Q: The target is thioredoxin-dependent peroxiredoxin, with this sequence: MGSSPQLGSTAPDFTLPGGALDGDTFERRDYTLSAARGRAVVLAFYPGDNTAVCTKQLCSYSSGMETFEGLDAQVWGISPQDVDSHESFARTHNLRMPLLADTGRELARTFGVAAPGIGVRRAVFLIDAEGVLRWKHVALLGATFQSLDTLAGHLSGIQTP

The starting design is a 68-residue minibinder: DEERELLRAFGRMYLEAFKNGTLSIERIARMMRRALGGDEKKFEKFVNKFDDYMLPRIEAEEARAAAQ

The predicted pose of the binder on its target:
């Protein structure tokens, strides 16, 4: 299998450990996609903590969290590093979104974004409040990331018929 | 047209390096930037099209490798 989920299908459910920086406390918990009902979720797969493009991407999303909140949406960052690495990454760059640990890369494989020799591809999946995949982008080079404005545009389209 | 030729050329390069285990994302990105005259906006738009163009081709190659 190696293909990403199809648009219009129900996104595969999962539970992963993670955490989010809230004030000075990194609050750790399990994150389950199906428990996020009623709000859109942007899954942002990234290859590694503390790399230049990943840092720029997640800092951009964290600085724009009010935009996501205004669209009744949230962003979850997902990478193979463990929750301790995610805490350090979040504290170093003041990242406020949940960072989830896919240490075995099982979720990346389920979403078709794990590649031999490359690891995890940078990818975003926009999942609506009912759990349906509405938009995706899988980066094969990882040199760029999908902008906050691009994500907000797609989120606006699914929330306003 | 010239954009489609560029997609095909970089697509062949990416796929061969992927198959051979010699893929360097940084090298290919640098070559793309040079081919686009160093214009970062053109590079970003091209990369998005390249990703869409190549994803099914990479998925097909992964499926073939998994069937071994």

How does it sit on the target?

A: The structures here are computed rather than measured, so every effect on binding is a prediction. The binder has three helices. Its Tyr14, Ile25, Ile28, Met32, Val47 and Phe50 gather around Leu141, in a target loop, while its Phe18 and Leu23 meet target Ile118. The third helix runs along the target's His137 to Gln146 stretch and reaches target Ser3, Ser4 and Arg121.

Q: Is aspartate in place of the binder's Asn48 beneficial, detrimental or neutral?

A: Detrimental, by prediction. Asn48, on the third helix, hydrogen-bonds to target Gln146, and the aspartate design cannot be placed reliably. An amide can donate a hydrogen bond while a carboxylate only accepts, which may matter here. The starting sequence remains the working design.

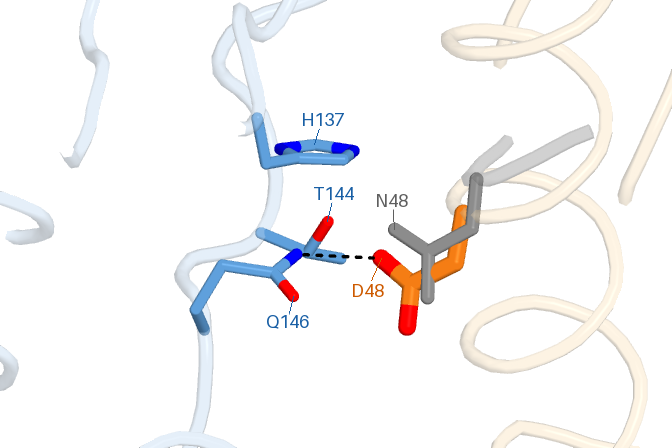
Aspartate (orange) in place of Asn48 (gray), with target His137, Thr144 and Gln146 in blue. The close-ups each come from a single predicted structure, whose polar contacts are dashed; the text follows the consensus of the predictions, so the two can differ.

Q: Is the design with leucine in place of Tyr14 going to bind the target worse?

A: Yes, it is predicted to bind far worse, and is dropped. From the first helix, Tyr14 lies against target Leu140 and Leu141 and hydrogen-bonds to the Leu140 backbone. No dependable complex emerges with leucine, which suggests that hydrophobicity cannot replace the ring's reach and its hydroxyl.

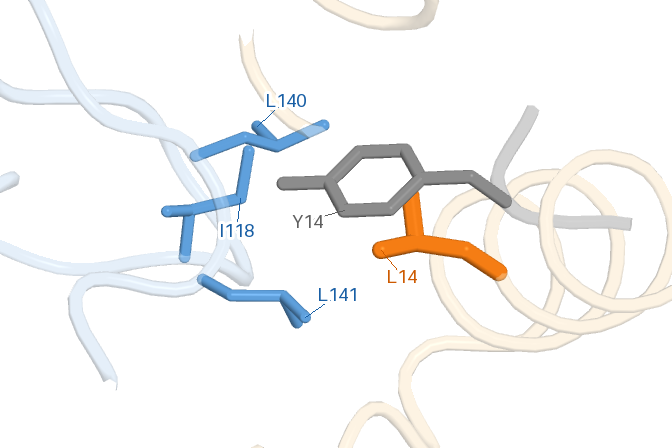
Leucine in place of Tyr14, beside target Ile118, Leu140 and Leu141.

Q: What happens to affinity with proline in place of Ile25?

A: Predicted affinity rises, and this becomes the working design. Both residues rest against target Leu141, so the contacts don't explain the gain. The position is at the start of the second helix, where proline's rigid ring is often well accommodated and may steady the backbone.

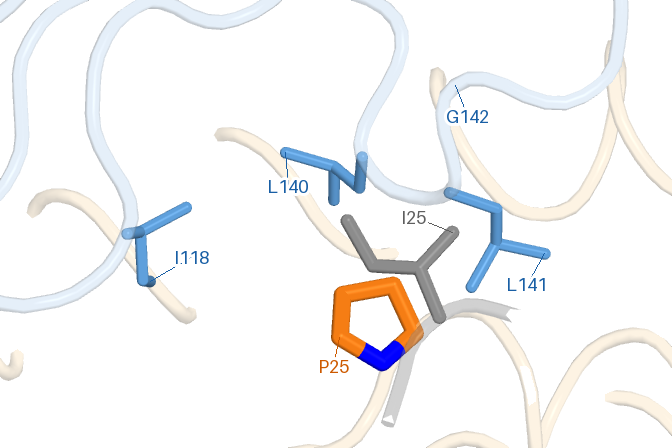
Proline in place of Ile25, near target Ile118, Leu140, Leu141 and Gly142.

Q: Which label fits histidine in place of Tyr14, methionine in place of Asp51 and tryptophan in place of Ile58, all together?

A: Strongly detrimental in the prediction, so none is kept. Binder Asp51 hydrogen-bonds to target His137 and, like Tyr14, to the Leu140 backbone, while Ile58 only grazes target Arg121 and Leu140. The new design's placement is uncertain. Lost hydrogen bonds are a plausible cause, but the three changes cannot be separated here.

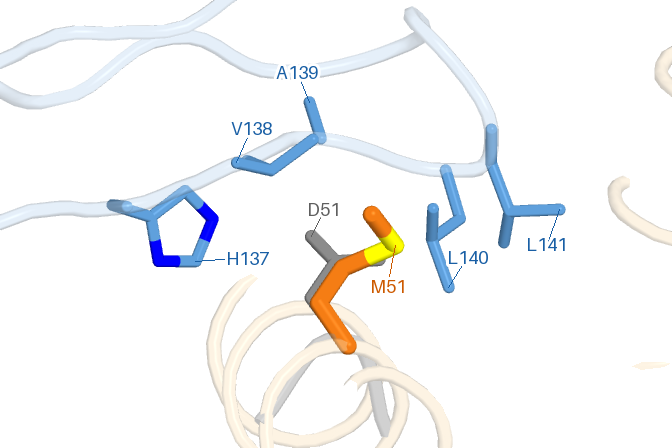
Methionine in place of Asp51, overlaid on the earlier design's pose, with target His137 through Leu141.

Q: Does phenylalanine in place of Leu55 make binding worse?

A: No, predicted binding is about equal. Leu55, on the third helix, contacts Val138 in a target strand. Phenylalanine keeps that contact and also reaches target Ser4, so there seems to be room for a ring but little reward. Leucine stays.

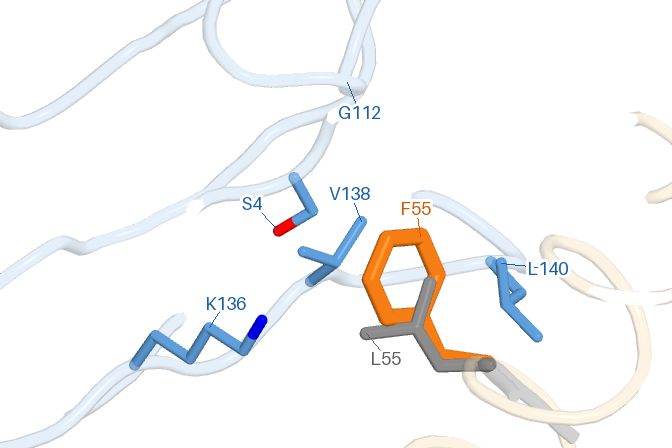
Phenylalanine in place of Leu55, with target Ser4, Lys136 and Val138 among the residues shown.

Q: How does affinity respond to valine in place of Arg33?

A: It is expected to fall, so arginine stays. Arg33, on the second helix, just brushes target Ala143, and valine makes no lasting contact. So small a loss hardly explains the result. Valine's branched side chain may also suit the helix less well.

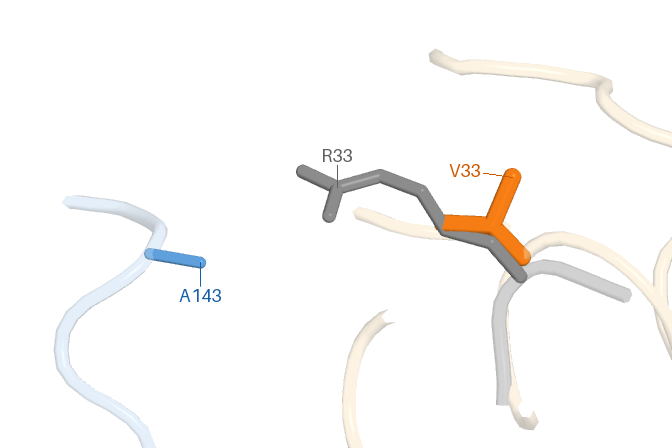
Valine in place of Arg33, with target Ala143.

Q: Is aspartate in place of Phe43 helpful, harmful or neutral?

A: Harmful, as modelled, and it is not kept. Phe43, early in the third helix, covers target Ala143 and Thr144, whereas aspartate holds no regular contact with the target. A short, charged side chain is probably a poor substitute for a ring against those methyl groups.

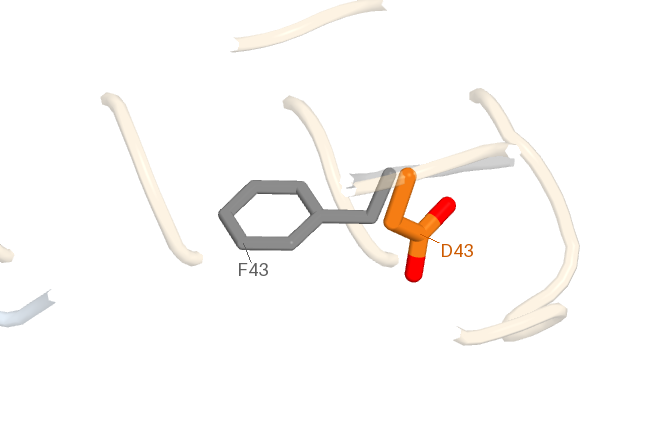
Aspartate in place of Phe43, with the old binder overlaid on the new pose and no target residue near enough to draw.

Q: Will isoleucine in place of Asp51 weaken binding?

A: Yes, greatly, according to the prediction, so aspartate remains. Asp51 sits midway along the third helix, against target His137, Val138 and Ala139. Isoleucine's side chain cannot make its hydrogen bonds to His137 and the Leu140 backbone, which may be why this design finds no convincing fit.

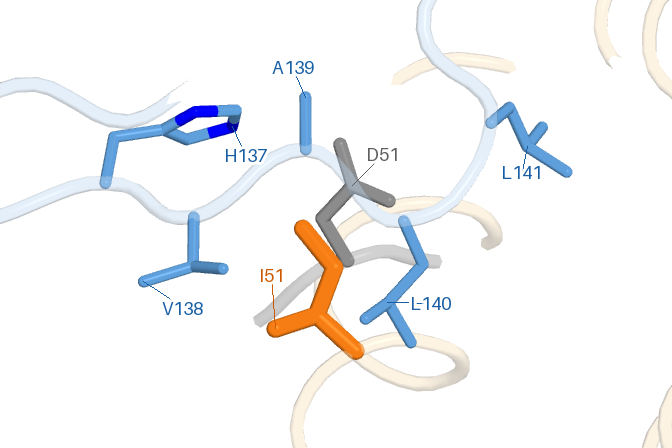
Isoleucine in place of Asp51, alongside target His137 through Leu141.

Q: What does valine in place of Ile58 do to affinity?

A: Computed affinity rises, and Val58 joins the working design. Either residue only skims target Arg121 and Leu140 from the third helix. The gains appear elsewhere: binder Tyr14 hydrogen-bonds to target Arg121, Pro25 meets target Ile118, and Phe50 meets target Leu140. The smaller side chain may let its neighbours settle closer.

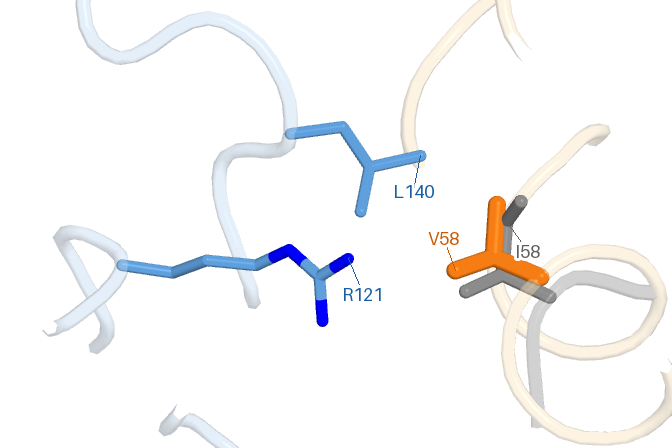
Valine in place of Ile58, near target Arg121 and Leu140.

Q: How would you label a design with methionine in place of Tyr14, serine in place of Leu55 and leucine in place of Val58?

A: Very detrimental to predicted binding, and it is set aside. It has no trustworthy position on the target. It gives up the tyrosine that bonds to target Arg121 and Leu140, and the leucine against target Val138. That fits the earlier cost of replacing Tyr14, though any of the changes could contribute.

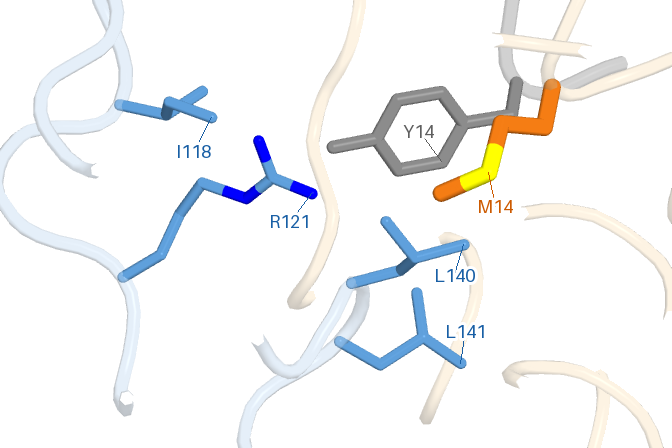
Methionine in place of Tyr14, with target Ile118, Arg121, Leu140 and Leu141.

Q: Is binding going to suffer with glutamine in place of Glu59?

A: No, it is predicted to be much the same, and glutamate stays. Glu59, late in the third helix, touches target Ser3 and hydrogen-bonds to the side chain and backbone of Ser4. Glutamine only brushes these and target Gly112, so those bonds seem dispensable. Meanwhile, binder Val58 gains contact with target Leu140, and Pro25 loses target Ile118.

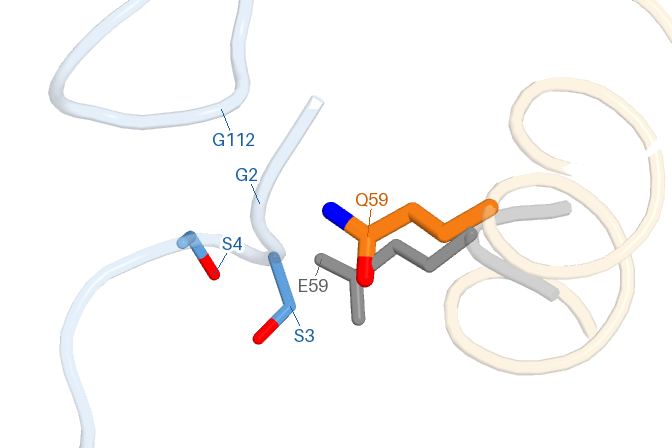
Glutamine in place of Glu59, near target Gly2, Ser3, Ser4 and Gly112.

Q: What happens to affinity with glycine in place of Asp51?

A: Predicted affinity falls steeply, and the change is discarded. Glycine removes the side chain that bonds to target His137 and Leu140, and no clear binding arrangement emerges. It may loosen the helix too, but since bulky isoleucine also fares badly, the missing carboxylate is the simplest shared explanation.

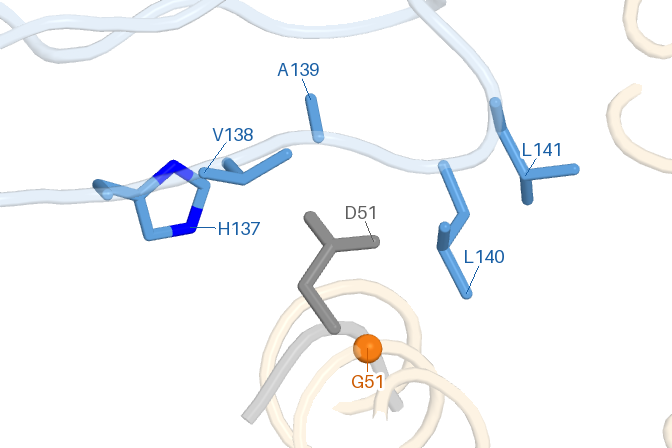
Glycine in place of Asp51, beside target His137 through Leu141.

Q: Beneficial, detrimental or neutral: tryptophan in place of Glu62?

A: Detrimental in the model, so Glu62 is retained. From the third helix it forms a salt bridge with target Arg121. Tryptophan instead hydrogen-bonds to the backbone of target Met1 and leans on Met1, Ala115 and Pro116. Binder Leu23 and Pro25 also lose target Ile118, and Phe50 loses target Leu140. The new contacts apparently don't repay the lost charge pair and packing.

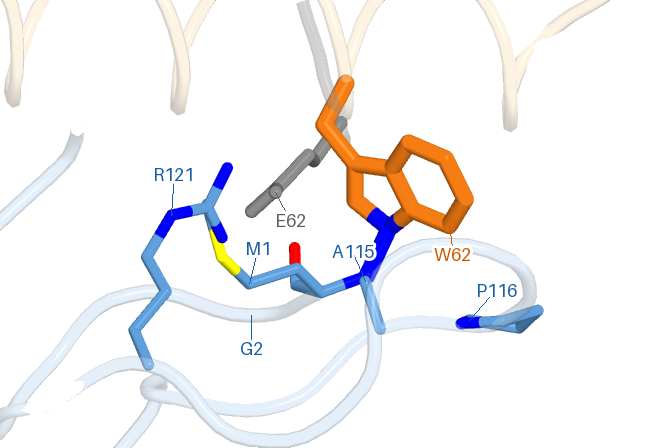
Tryptophan in place of Glu62, with target Met1, Ala115, Pro116 and Arg121.

Q: Does a design with lysine in place of Pro25, histidine in place of Asn48 and lysine in place of Leu55 bind worse?

A: Yes, far worse by prediction, and the working design stands. Pro25 contacts target Ile118 and Leu141, Leu55 contacts target Val138, and Asn48 bonds to target Gln146. The new complex is too uncertain to read. Charges beside hydrophobic residues could be costly, but no single change can be blamed.

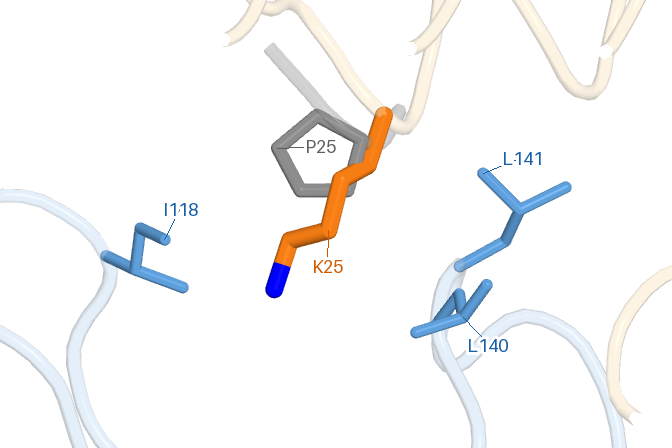
Lysine in place of Pro25, near target Ile118, Leu140 and Leu141.

Q: Where does affinity go with arginine in place of Met32, tryptophan in place of Glu44 and arginine in place of Glu59?

A: Sharply down in the prediction, so none carries forward. Met32 helps enclose target Leu141, Glu44 lies against target Thr144, and Glu59 bonds to target Ser4. With no reliable placement for the new design, a charge intruding beside Leu141 is only one possible cause.

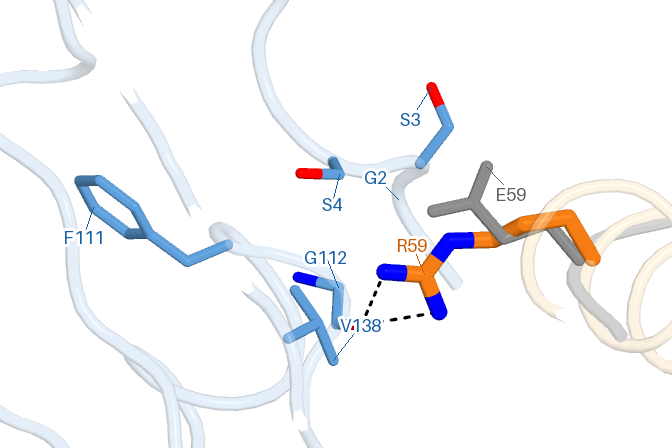
Arginine in place of Glu59, with target Ser3, Ser4, Phe111 and Gly112 among the residues shown.

Q: Which label suits tyrosine in place of Phe18?

A: Neutral, as predicted binding goes, and phenylalanine stays. Although this first-helix residue meets target Ile118 in the starting design, it has no persistent contact in the working design. Neither does tyrosine, so its hydroxyl seems to find no partner on the target.

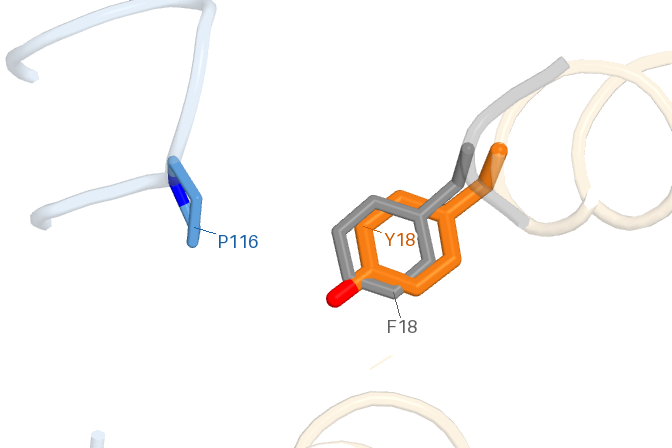
Tyrosine in place of Phe18, with target Pro116.

Q: Is the design with tyrosine in place of Glu59 going to bind worse?

A: No, it is predicted to bind better, and becomes the working design. Tyrosine trades the bonds to target Ser4 for one to the backbone of target Gly112, and lies along Gly2 and Ser3. Binder Val58 also gains target Leu140, but it does that with glutamine too, so the ring's surface and reach are the likelier explanation.

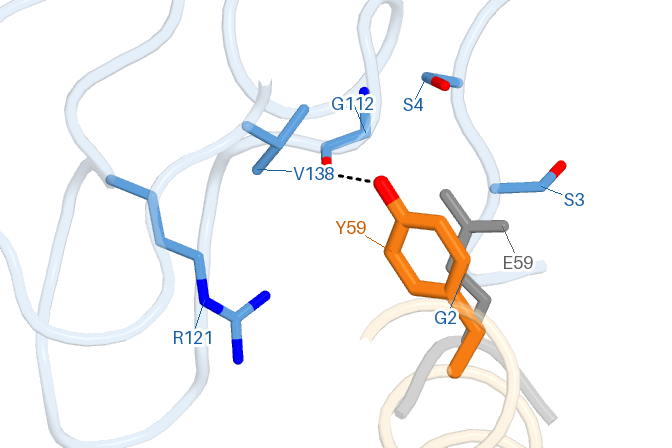
Tyrosine in place of Glu59, near target Gly2, Ser3, Ser4 and Gly112.

Q: What happens to affinity with tryptophan in place of Phe50, glutamate in place of Arg57 and glutamate in place of Tyr59?

A: Modelled affinity rises, and all three third-helix changes are kept. Trp50 contacts target Leu140 and Leu141, as phenylalanine does, and Glu59 restores the bonds to target Ser4. Neither residue at binder position 57 engages the target consistently. Binder Val47 gains target Leu141 and Asp51 gains target Val138, while Tyr14 loses its packing against Leu140. A broader ring over the leucines may help, but its effect is not isolated.

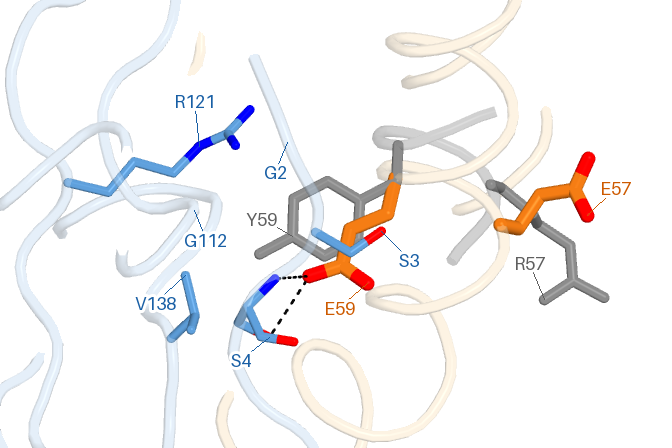
Glutamates in place of Tyr59 and Arg57, with target Ser3, Ser4, Gly112 and Arg121.

Q: Is valine in place of Glu44 beneficial, detrimental or neutral?

A: Neutral in the prediction, so glutamate stays. Glu44, early in the third helix, now only grazes target Thr144. Valine sits more firmly against it, but that extra contact appears to add little.

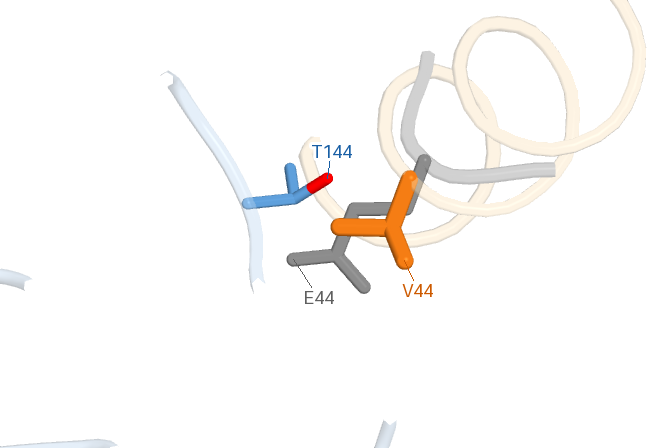
Valine in place of Glu44, beside target Thr144.

Q: Which design comes out best overall?

A: The working design as it now stands: DEERELLRAFGRMYLEAFKNGTLSPERIARMMRRALGGDEKKFEKFVNKWDDYMLPEVEAEEARAAAQ

It carries proline in place of Ile25, tryptophan in place of Phe50, glutamate in place of Arg57 and valine in place of Ile58. It is predicted to bind far better than the starting design, and its interface is modelled with confidence.

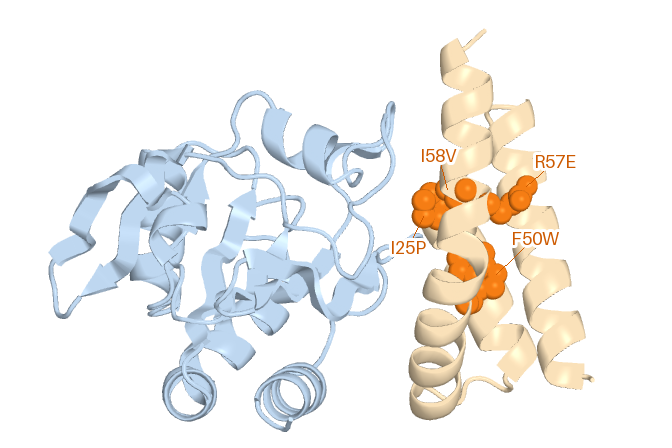
The whole final complex, with the target pale blue, the binder pale orange and the side chains that differ from the start as orange spheres.

Q: What does this target want from a binder?

A: The predictions favor a hydrophobic cradle for target Leu140 and Leu141, built from binder Tyr14, Pro25, Ile28, Met32, Val47, Trp50 and a compact Val58. Beside it, they favor a ring at position 43 against target Ala143, and leucine or phenylalanine at 55 against target Val138.

They also favor specific polar partners: Asp51 for target His137 and the Leu140 backbone, Asn48 for target Thr144 and Gln146, and Tyr14 and Glu62 for target Arg121. Binder positions 18 and 44 tolerate the single changes tried, and 59 accepts glutamate, glutamine or tyrosine.

Above all, the predictions argue against replacing Tyr14 or Asp51. They also disfavor aspartate at 43 or 48, valine at 33, and trading the Glu62 salt bridge for bulk. Positive charges in the cradle look risky too, though that evidence comes only from combined changes.